# Mutating an antibody Fv against a Bacillus DUF2922 protein

The target was a DUF2922 domain-containing protein from Bacillus sp. FJAT-45350, or possibly one domain of it.

Target sequence: MSKVLQLVFNTMGGSKRTFNIVNPAEPVDPVAVKAAMDTIVAEDIFNEGIVSIDRARLTERNVDVIELPMA

Starting antibody Fv: VH: EVQLVESGGGLVQPGGSLRLSCAASGFSVSSYAMTWVRQAPGKGLEWIGYIAAGDGNTYYASWAKSRSTISRDTSKNTVYLQMGSLRAEDMAVYYCARTAKYFPTLIIAWGQGTTVTVSS VL: AIRMTQSPSSFSASTGDRVTITCQASESISFFLSWYQQKPGKAPKLLIYYSIILRSGVPSRFSGSGSGTDFTLTISSLQPEDFATYYCAQTPYEPGKEVVFGGGTKVEIK

This is the structural model for those sequences.
């Protein structure tokens, strides 16, 4: 199953804005991610209403296939 | 408003050198990494290098490192590219560019370019 | 230095078409990839950065995807102003790594 790197930001309206990067390279470098998120805030603040970084997180969903005895 | 104006292009002889200027307005050249990129006629974009914000460390593409120097003059708010040992393949439009504030390899704003022609 | 391979190098399309351009890195570059648009006689313009983030002012018909080595720029419904050459670029975080452009993809009117 794939992993998703979520970049989560606070917005002017108080809600969150999340960007999802599917199958990110690992290990995830927190310094590089922070630099990228700082850039997103600096360059896109008025278009998306983004005001600050909230968090970054790496999520994973695992699927184990159950092999069924088929006739 | 952010503006970048390149100058110093023109005709140069093989084996000679060029010195291009990039006059910036609307921001301080010491506050952002400043980048040079070139494009030969009918060809793609080729990154040359940049001068970092603050400390002014320089970084170059491996092909450019031995014969290129990027510098700046903060009092004139200007960035320079010097390149020696010119060849026909150095004929190109040379662009100056400003990067994102916190990411020195992300090119955001480009100048109009200045054309360098290398005679035979 | 890393190689960035774009495909196709050129193609013809009609207004309204869904257009997909791909970019492949010779080694993983995580999400540190940008897309630029260039029209003849003009400087390039940034469209997308960090693989998926639209630059402010870029129309929503443009989108990006990918991470690692394989990246895609998509134009959902091609408009007359979208006929241009598109470049991907590695935009590394690490000091000492080079910015590398792909060879470009020219989108021509059919």

Antibody residues carry a VH or VL label, and numbering is sequential along each chain. The site combined a target helix running through Ala32, Ala36 and Ala42, neighboring strands bearing Leu5, Phe19 and Ile21, and a loop beginning at Glu43. At the start, VL covered the strands and much of the helix, while VH CDR3 lay against the helix and Glu43. All structures and binding outcomes described here were computed by a predictive model, not measured.

## VL CDR1, the CDR3 loops and the target helix

The first candidate carried VL S30I, at a serine that only grazed target Ala25. It was predicted to bind worse than the starting design. The isoleucine brushed target Ala32, and although VH gained contacts with target Glu43, VH Tyr102 and Phe103 lost contacts along the helix. The added hydrophobic bulk apparently found little surface to cover.

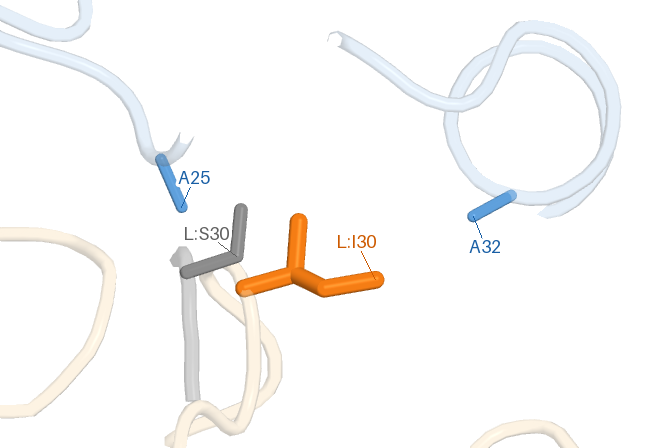
VL S30I near target Ala25 and Ala32, with the old side chain gray, the new one orange and target residues blue. Only one of the repeated predictions is pictured each time, with dashes for its possible hydrogen bonds; some don't hold up in repeat predictions, and the text doesn't count them.

VH I108K and VL Y93F were tried together. The isoleucine had rested against target Glu43, and the tyrosine against Val31, Ala32 and Ala35. The predicted effect was negative. The lysine formed a salt bridge with Glu43, but the phenylalanine kept only Ala32, and VH CDR3 again lost helix contacts. The new charge pair seemingly did not offset the lost packing, though neither mutation could be blamed alone.

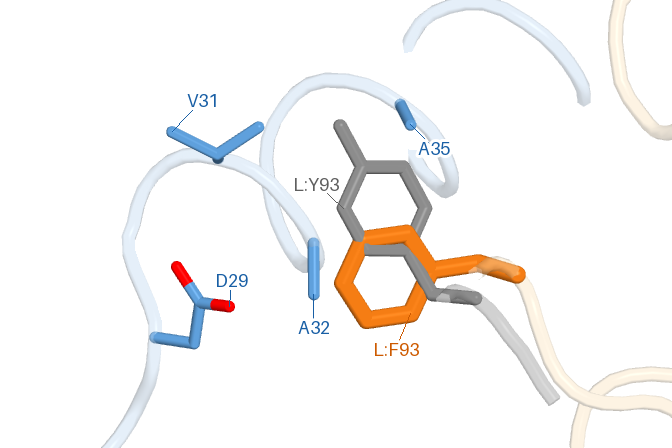
VL Y93F beside target Asp29, Val31, Ala32 and Ala35.

The next candidate combined VL F32L and VL R55T. The phenylalanine had lain against target Ala32, while the arginine had no consistent partner. This was a poorer predicted binder. The leucine made no lasting contact and the threonine only skimmed target Ile45, suggesting that VL position 32 needed the reach of a ring.

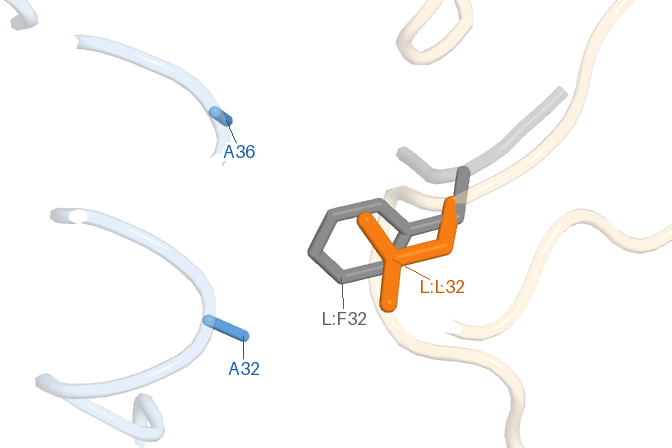
VL F32L with target Ala32 and Ala36.

## VL CDR2 at the strands, VL CDR3 at the helix

VL I52N replaced a residue touching target Phe19 and Ile21, and came with VL E94L, at a position without stable target contact. The pair was computed to be strongly unfavorable. No reliable binding pose emerged, so there were no new contacts to explain the result. Loss of hydrophobic cover on the strand was one possibility.

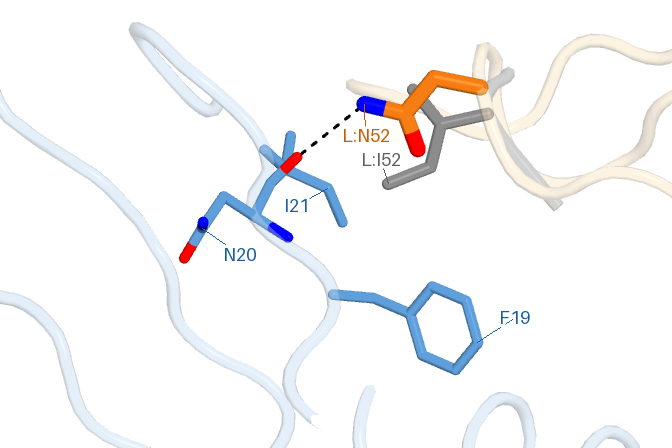
VL I52N with target Phe19, Asn20 and Ile21.

VL Y93D alone exchanged the ring lying on target Val31, Ala32 and Ala35 for a short acidic side chain. The candidate was predicted to bind worse, leaving the starting design as the running best. The aspartate retained Ala32 but sat close to target Asp29. Charge repulsion and reduced packing probably both contributed.

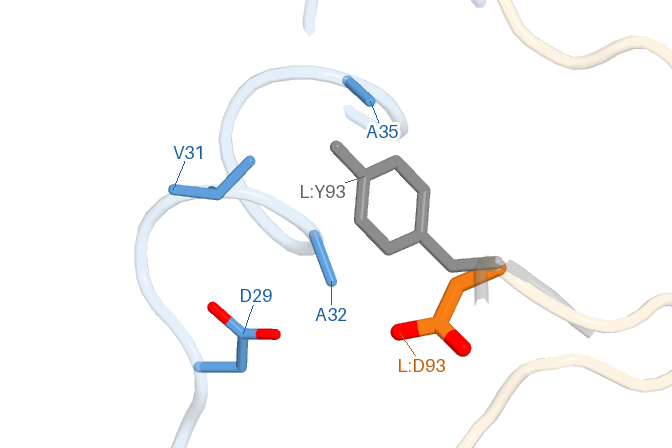
VL Y93D among target Asp29, Val31, Ala32 and Ala35.

VL I52Q, at the isoleucine contacting target Phe19 and Ile21, was paired with VL V99P, at a valine with no regular target partner. The predicted effect was positive, and both mutations entered the running best. The glutamine lay along target Ile21 and Val22 and hydrogen-bonded to the Val22 backbone. Exposed backbone groups on a strand are natural partners for an amide, which may explain the gain.

VH contacts also shifted around target Glu43, which acquired a salt bridge from VH Arg98, packing from VH Ala100 and a hydrogen bond from the VH Lys101 backbone. VH Ile108 left Glu43, and VH Phe103 left target Ala35 and Ala36. The proline had no steady contact, but an indirect contribution remained possible.

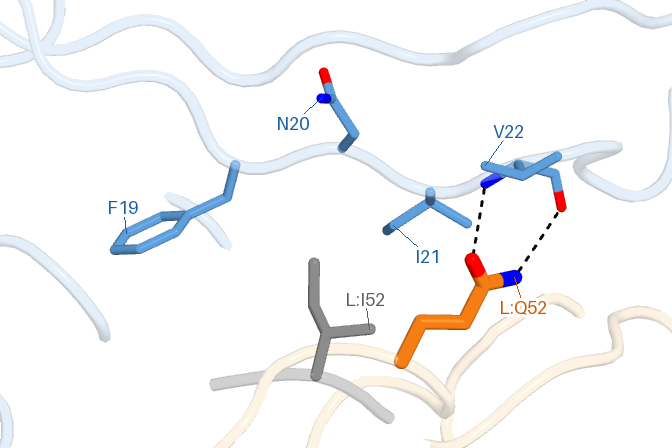
VL I52Q alongside target Phe19, Asn20, Ile21 and Val22.

## Aromatic residues along the helix

On the new running best, VH Y102N and VL F32I replaced rings that touched target Ala42 and the Ala32–Ala36 surface, respectively. The result was a poorer predicted binder. The asparagine made only glancing contact with target Asp38, Thr39 and Ala42, and the isoleucine had no persistent partner. Either loss of packing could have been responsible.

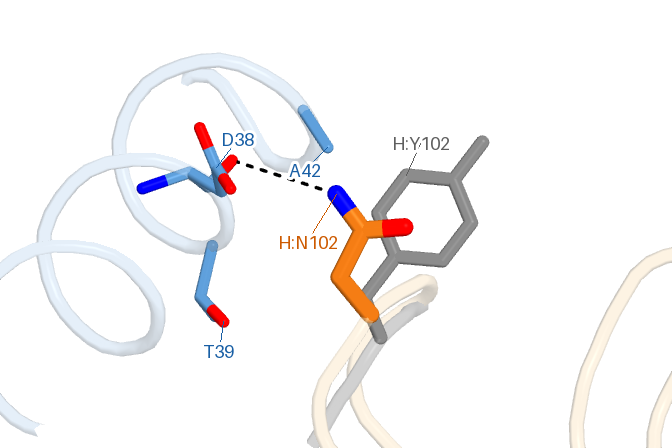
VH Y102N near target Asp38, Thr39 and Ala42.

VL F31L and VL Y50G followed. The phenylalanine had spanned target Leu5, Ile21, Val33 and Ala36, while the tyrosine had covered Ala36 and Ile40 and hydrogen-bonded to the Ala36 backbone. This candidate was predicted to bind far worse. It could not be placed confidently on the target, perhaps because one or both rings had anchored the Fv where helix met strands.

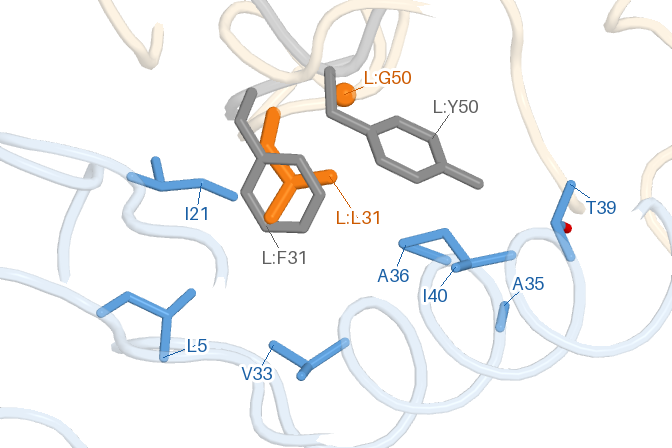
VL F31L and Y50G with target Leu5, Ile21, Val33, Ala36, Thr39 and Ile40.

## The strands and the loop beyond the helix

VH S28T, at a serine without sustained target contact, accompanied the reversion VL Q52I, at the glutamine engaging target Ile21 and Val22. The combination was computed to be unfavorable. The isoleucine returned to target Phe19 and Ile21, and the backbone hydrogen bond disappeared. Because VL Pro99 was still present and the threonine made no stable contact, this supported glutamine as the likelier source of the earlier gain.

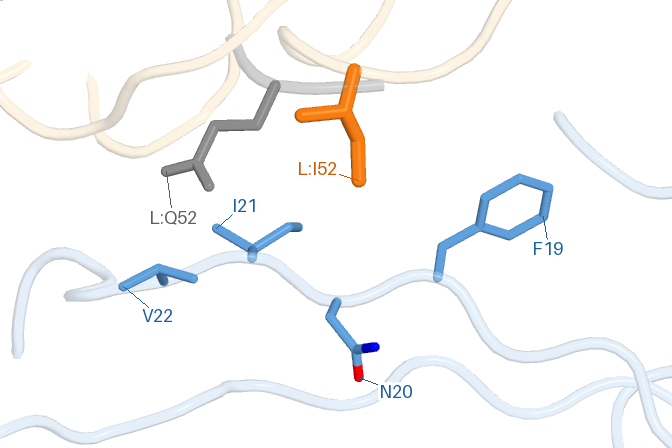
VL Q52I against target Phe19, Asn20, Ile21 and Val22.

Another candidate joined VH Y32Q to the framework mutation VL Y49L. The VH tyrosine had lightly touched target Glu43, and the VL tyrosine had leaned on Ile40 and Phe46. It was a better predicted binder and became the running best. The glutamine still only grazed Glu43, while the leucine settled against target Ile45. A smaller hydrophobic side chain may have fitted this loop more comfortably, but the contacts did not establish which mutation helped.

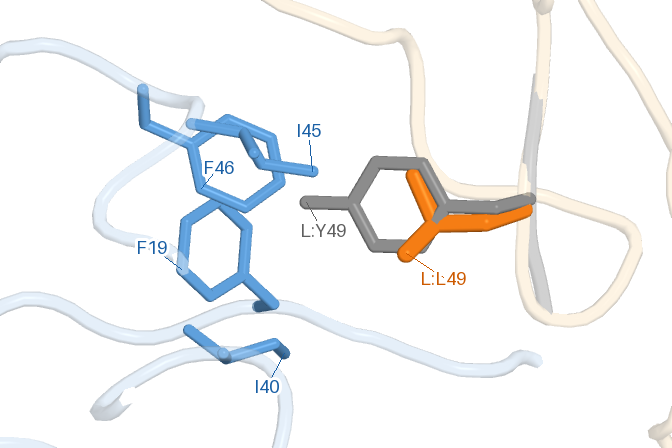
VL Y49L with target Phe19, Ile40, Ile45 and Phe46.

VL F31Y added a hydroxyl to the ring amid target Leu5, Ile21, Val33 and Ala36, while VL S56Y enlarged a residue touching target Phe46. The predicted effect was negative. VL Tyr56 reached both Phe46 and Asn47, but VL Tyr31 lost Val33 and Ala36. That nonpolar patch may have accommodated a hydroxyl poorly, although the mutations were not separated.

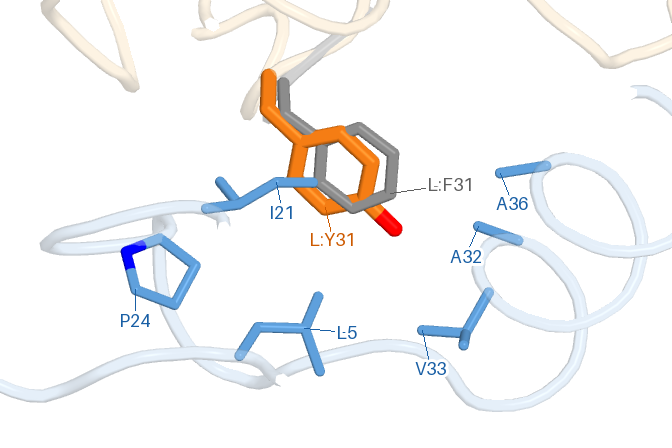
VL F31Y amid target Leu5, Ile21, Pro24, Ala32, Val33 and Ala36.

## The CDR3 loops on the helix face

VL S30T and VL Y93F came next. The serine had skimmed target Ala25, and the tyrosine now hydrogen-bonded to Asp29 while resting on Ala32 and Ala35. The candidate was predicted to bind about as well as the running best and was not kept. The threonine met Ala25 more fully, and the phenylalanine covered target Val31, Ala32 and Ala35. Extra packing may have balanced the missing hydrogen bond.

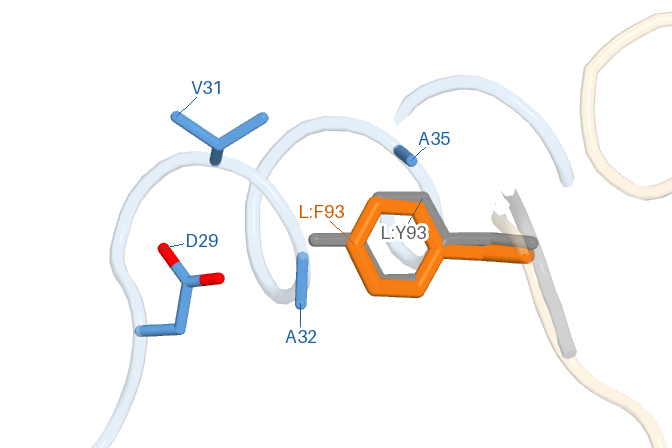
VL Y93F facing target Asp29, Val31, Ala32 and Ala35.

The single mutation VH F103N replaced a ring lying on target Ala36 and Thr39. It was computed to be favorable and was carried forward. The asparagine kept only Thr39, but VL Tyr50 now contacted that threonine and moved its hydrogen bond there from the Ala36 backbone. VL Ser56 gained a hydrogen bond to the target Asn47 backbone, while VL Tyr93 lost its bond to Asp29. Removing the bulky ring plausibly let neighboring residues settle more closely.

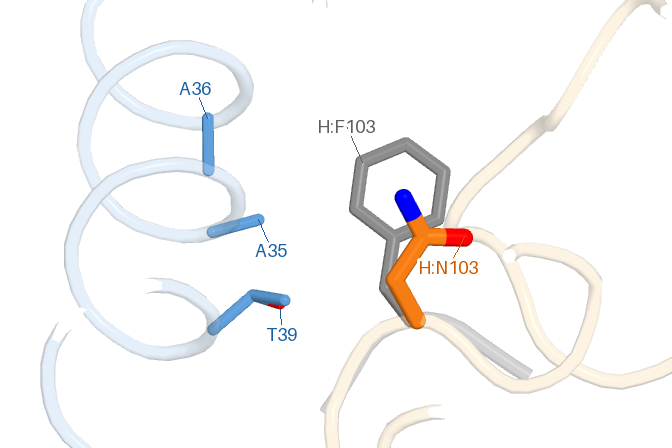
VH F103N beside target Ala35, Ala36 and Thr39.

## VL CDR2 and its surroundings

VL L49Y and VL Q52N changed the leucine on target Ile45 and Phe46 and the glutamine on Ile21 and Val22. This was a much poorer predicted binder. The tyrosine contacted target Ile40 instead, and the asparagine hydrogen-bonded to the Asn20 backbone without the former strand packing. The salt bridge from VH Arg98 to target Glu43 was also lost. Asparagine may have been too short to substitute for glutamine, with the restored tyrosine possibly adding to the cost.

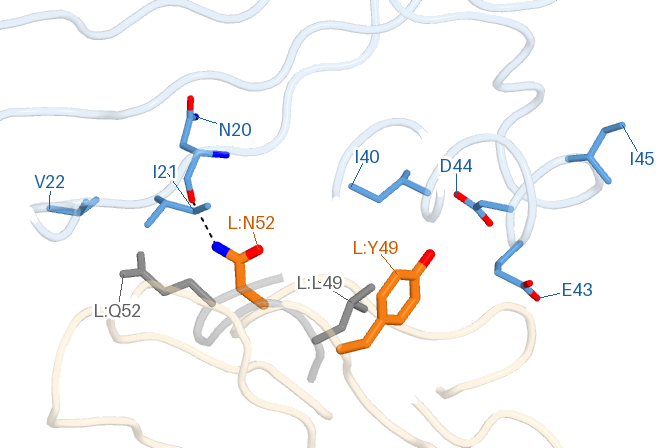
VL L49Y and Q52N with target Asn20, Ile21, Val22, Ile40, Glu43 and Ile45.

VL I53Y enlarged a residue nestled against target Phe19 and Phe46. The predicted effect was strongly negative. The tyrosine kept Phe19 and hydrogen-bonded to target Glu48, but lost Phe46. VL Gln52 also lost its packing against target Val22, and VL Ser56 its bond to the Asn47 backbone. The larger ring probably disturbed the fit of the whole CDR.

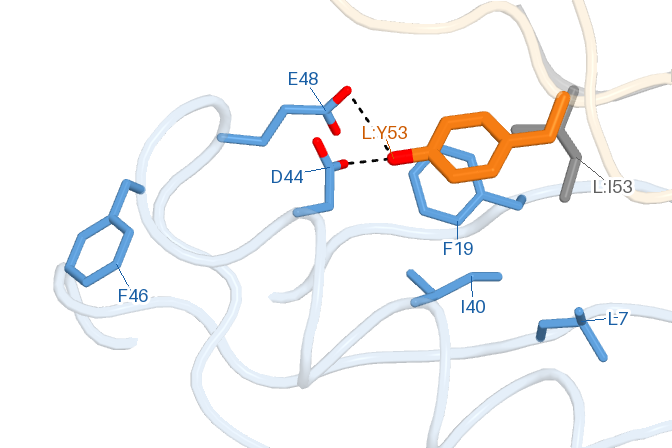
VL I53Y near target Leu7, Phe19, Ile40, Phe46 and Glu48.

## The helix face and the VL CDR1 rim

VH Y102I replaced a tyrosine on target Asp38 and Ala42. Alongside it, VL Y50F altered the ring that covered target Ala36, Thr39 and Ile40 and hydrogen-bonded to Thr39. The predicted effect was roughly neutral, and the running best stood. The isoleucine contacted Asp38 and Thr39, while the phenylalanine preserved the old packing. At VL position 50, the ring seemed to matter more than its hydroxyl.

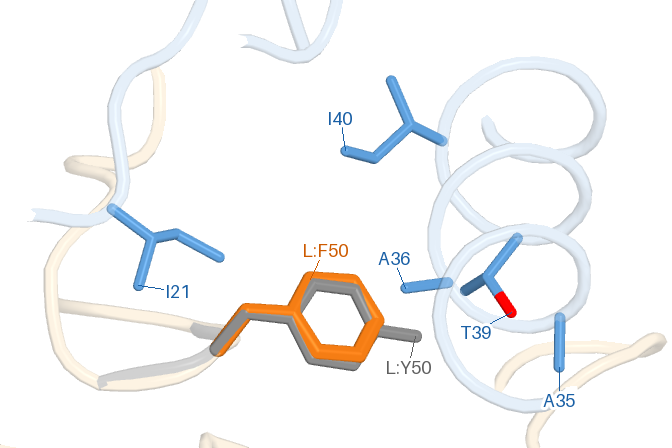
VL Y50F with target Ile21, Ala35, Ala36, Thr39 and Ile40.

VL S28P changed a serine in faint contact with target Ala25. It was computed to be about neutral and was not adopted. The proline had no regular target partner, as might be expected at a tolerant rim position, and VH Ile108 lost contact with target Glu43 at no evident cost.

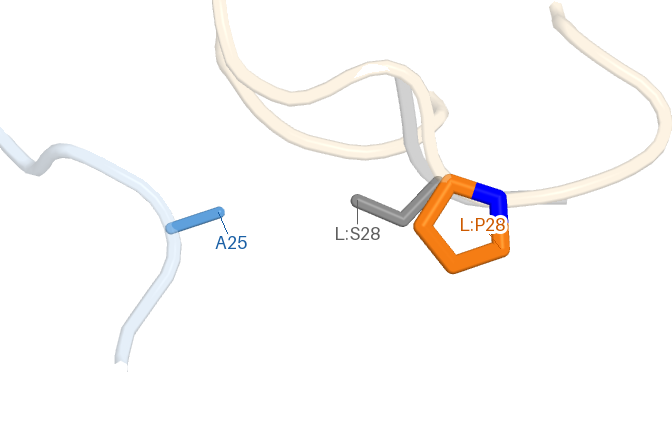
VL S28P near target Ala25.

## The whole interface

The overall best design carried VH Y32Q and F103N with VL Y49L, I52Q and V99P. It was predicted to bind far better than the start, with a confidently modelled interface.

Final sequence: VH: EVQLVESGGGLVQPGGSLRLSCAASGFSVSSQAMTWVRQAPGKGLEWIGYIAAGDGNTYYASWAKSRSTISRDTSKNTVYLQMGSLRAEDMAVYYCARTAKYNPTLIIAWGQGTTVTVSS VL: AIRMTQSPSSFSASTGDRVTITCQASESISFFLSWYQQKPGKAPKLLILYSQILRSGVPSRFSGSGSGTDFTLTISSLQPEDFATYYCAQTPYEPGKEPVFGGGTKVEIK

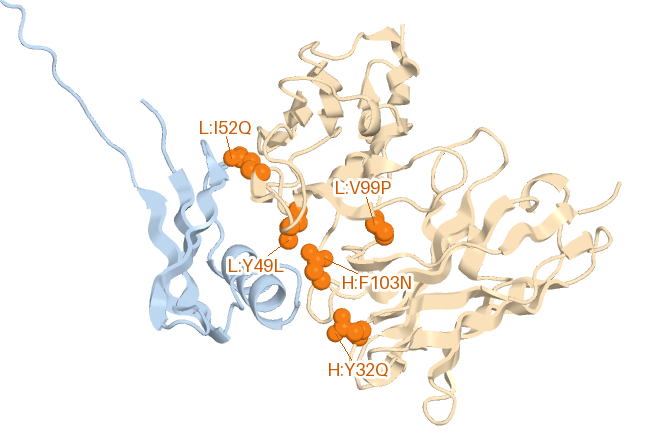
The final complex, with the target pale blue, the binder pale orange and side chains differing from the start as orange spheres.

The predictions favored aromatic cover of the target's alanine-rich helix and adjoining strands, supplied by VL Phe31, Phe32, Tyr50 and Tyr93. Phenylalanine was tolerated at VL positions 50 and 93 in certain paired mutations. Along the strand, they favored VL Gln52, long enough to lie on target Ile21 and bond to the Val22 backbone. Medium aliphatic side chains, VL Leu49 and Ile53, suited target Phe19, Ile45 and Phe46, while VL Ser56 and Ser67 bonded to loop backbones.

In VH, the predictions favored the smaller, polar Asn103 beside target Thr39 and a side chain able to pack at position 102. Target Glu43 was held by a salt bridge from VH Arg98 and hydrogen bonds from VH Gln32 and the VH Lys101 backbone.

Single mutations argued against isoleucine at VL 30, tyrosine at VL 53 and aspartate at VL 93. Paired mutations argued, less directly, against asparagine at VL 52, tyrosine at VL 31 and removal of the rings at VL 31, 32 and 50. A new salt bridge or hydrogen bond did not by itself ensure better predicted binding, particularly when the surrounding packing suffered.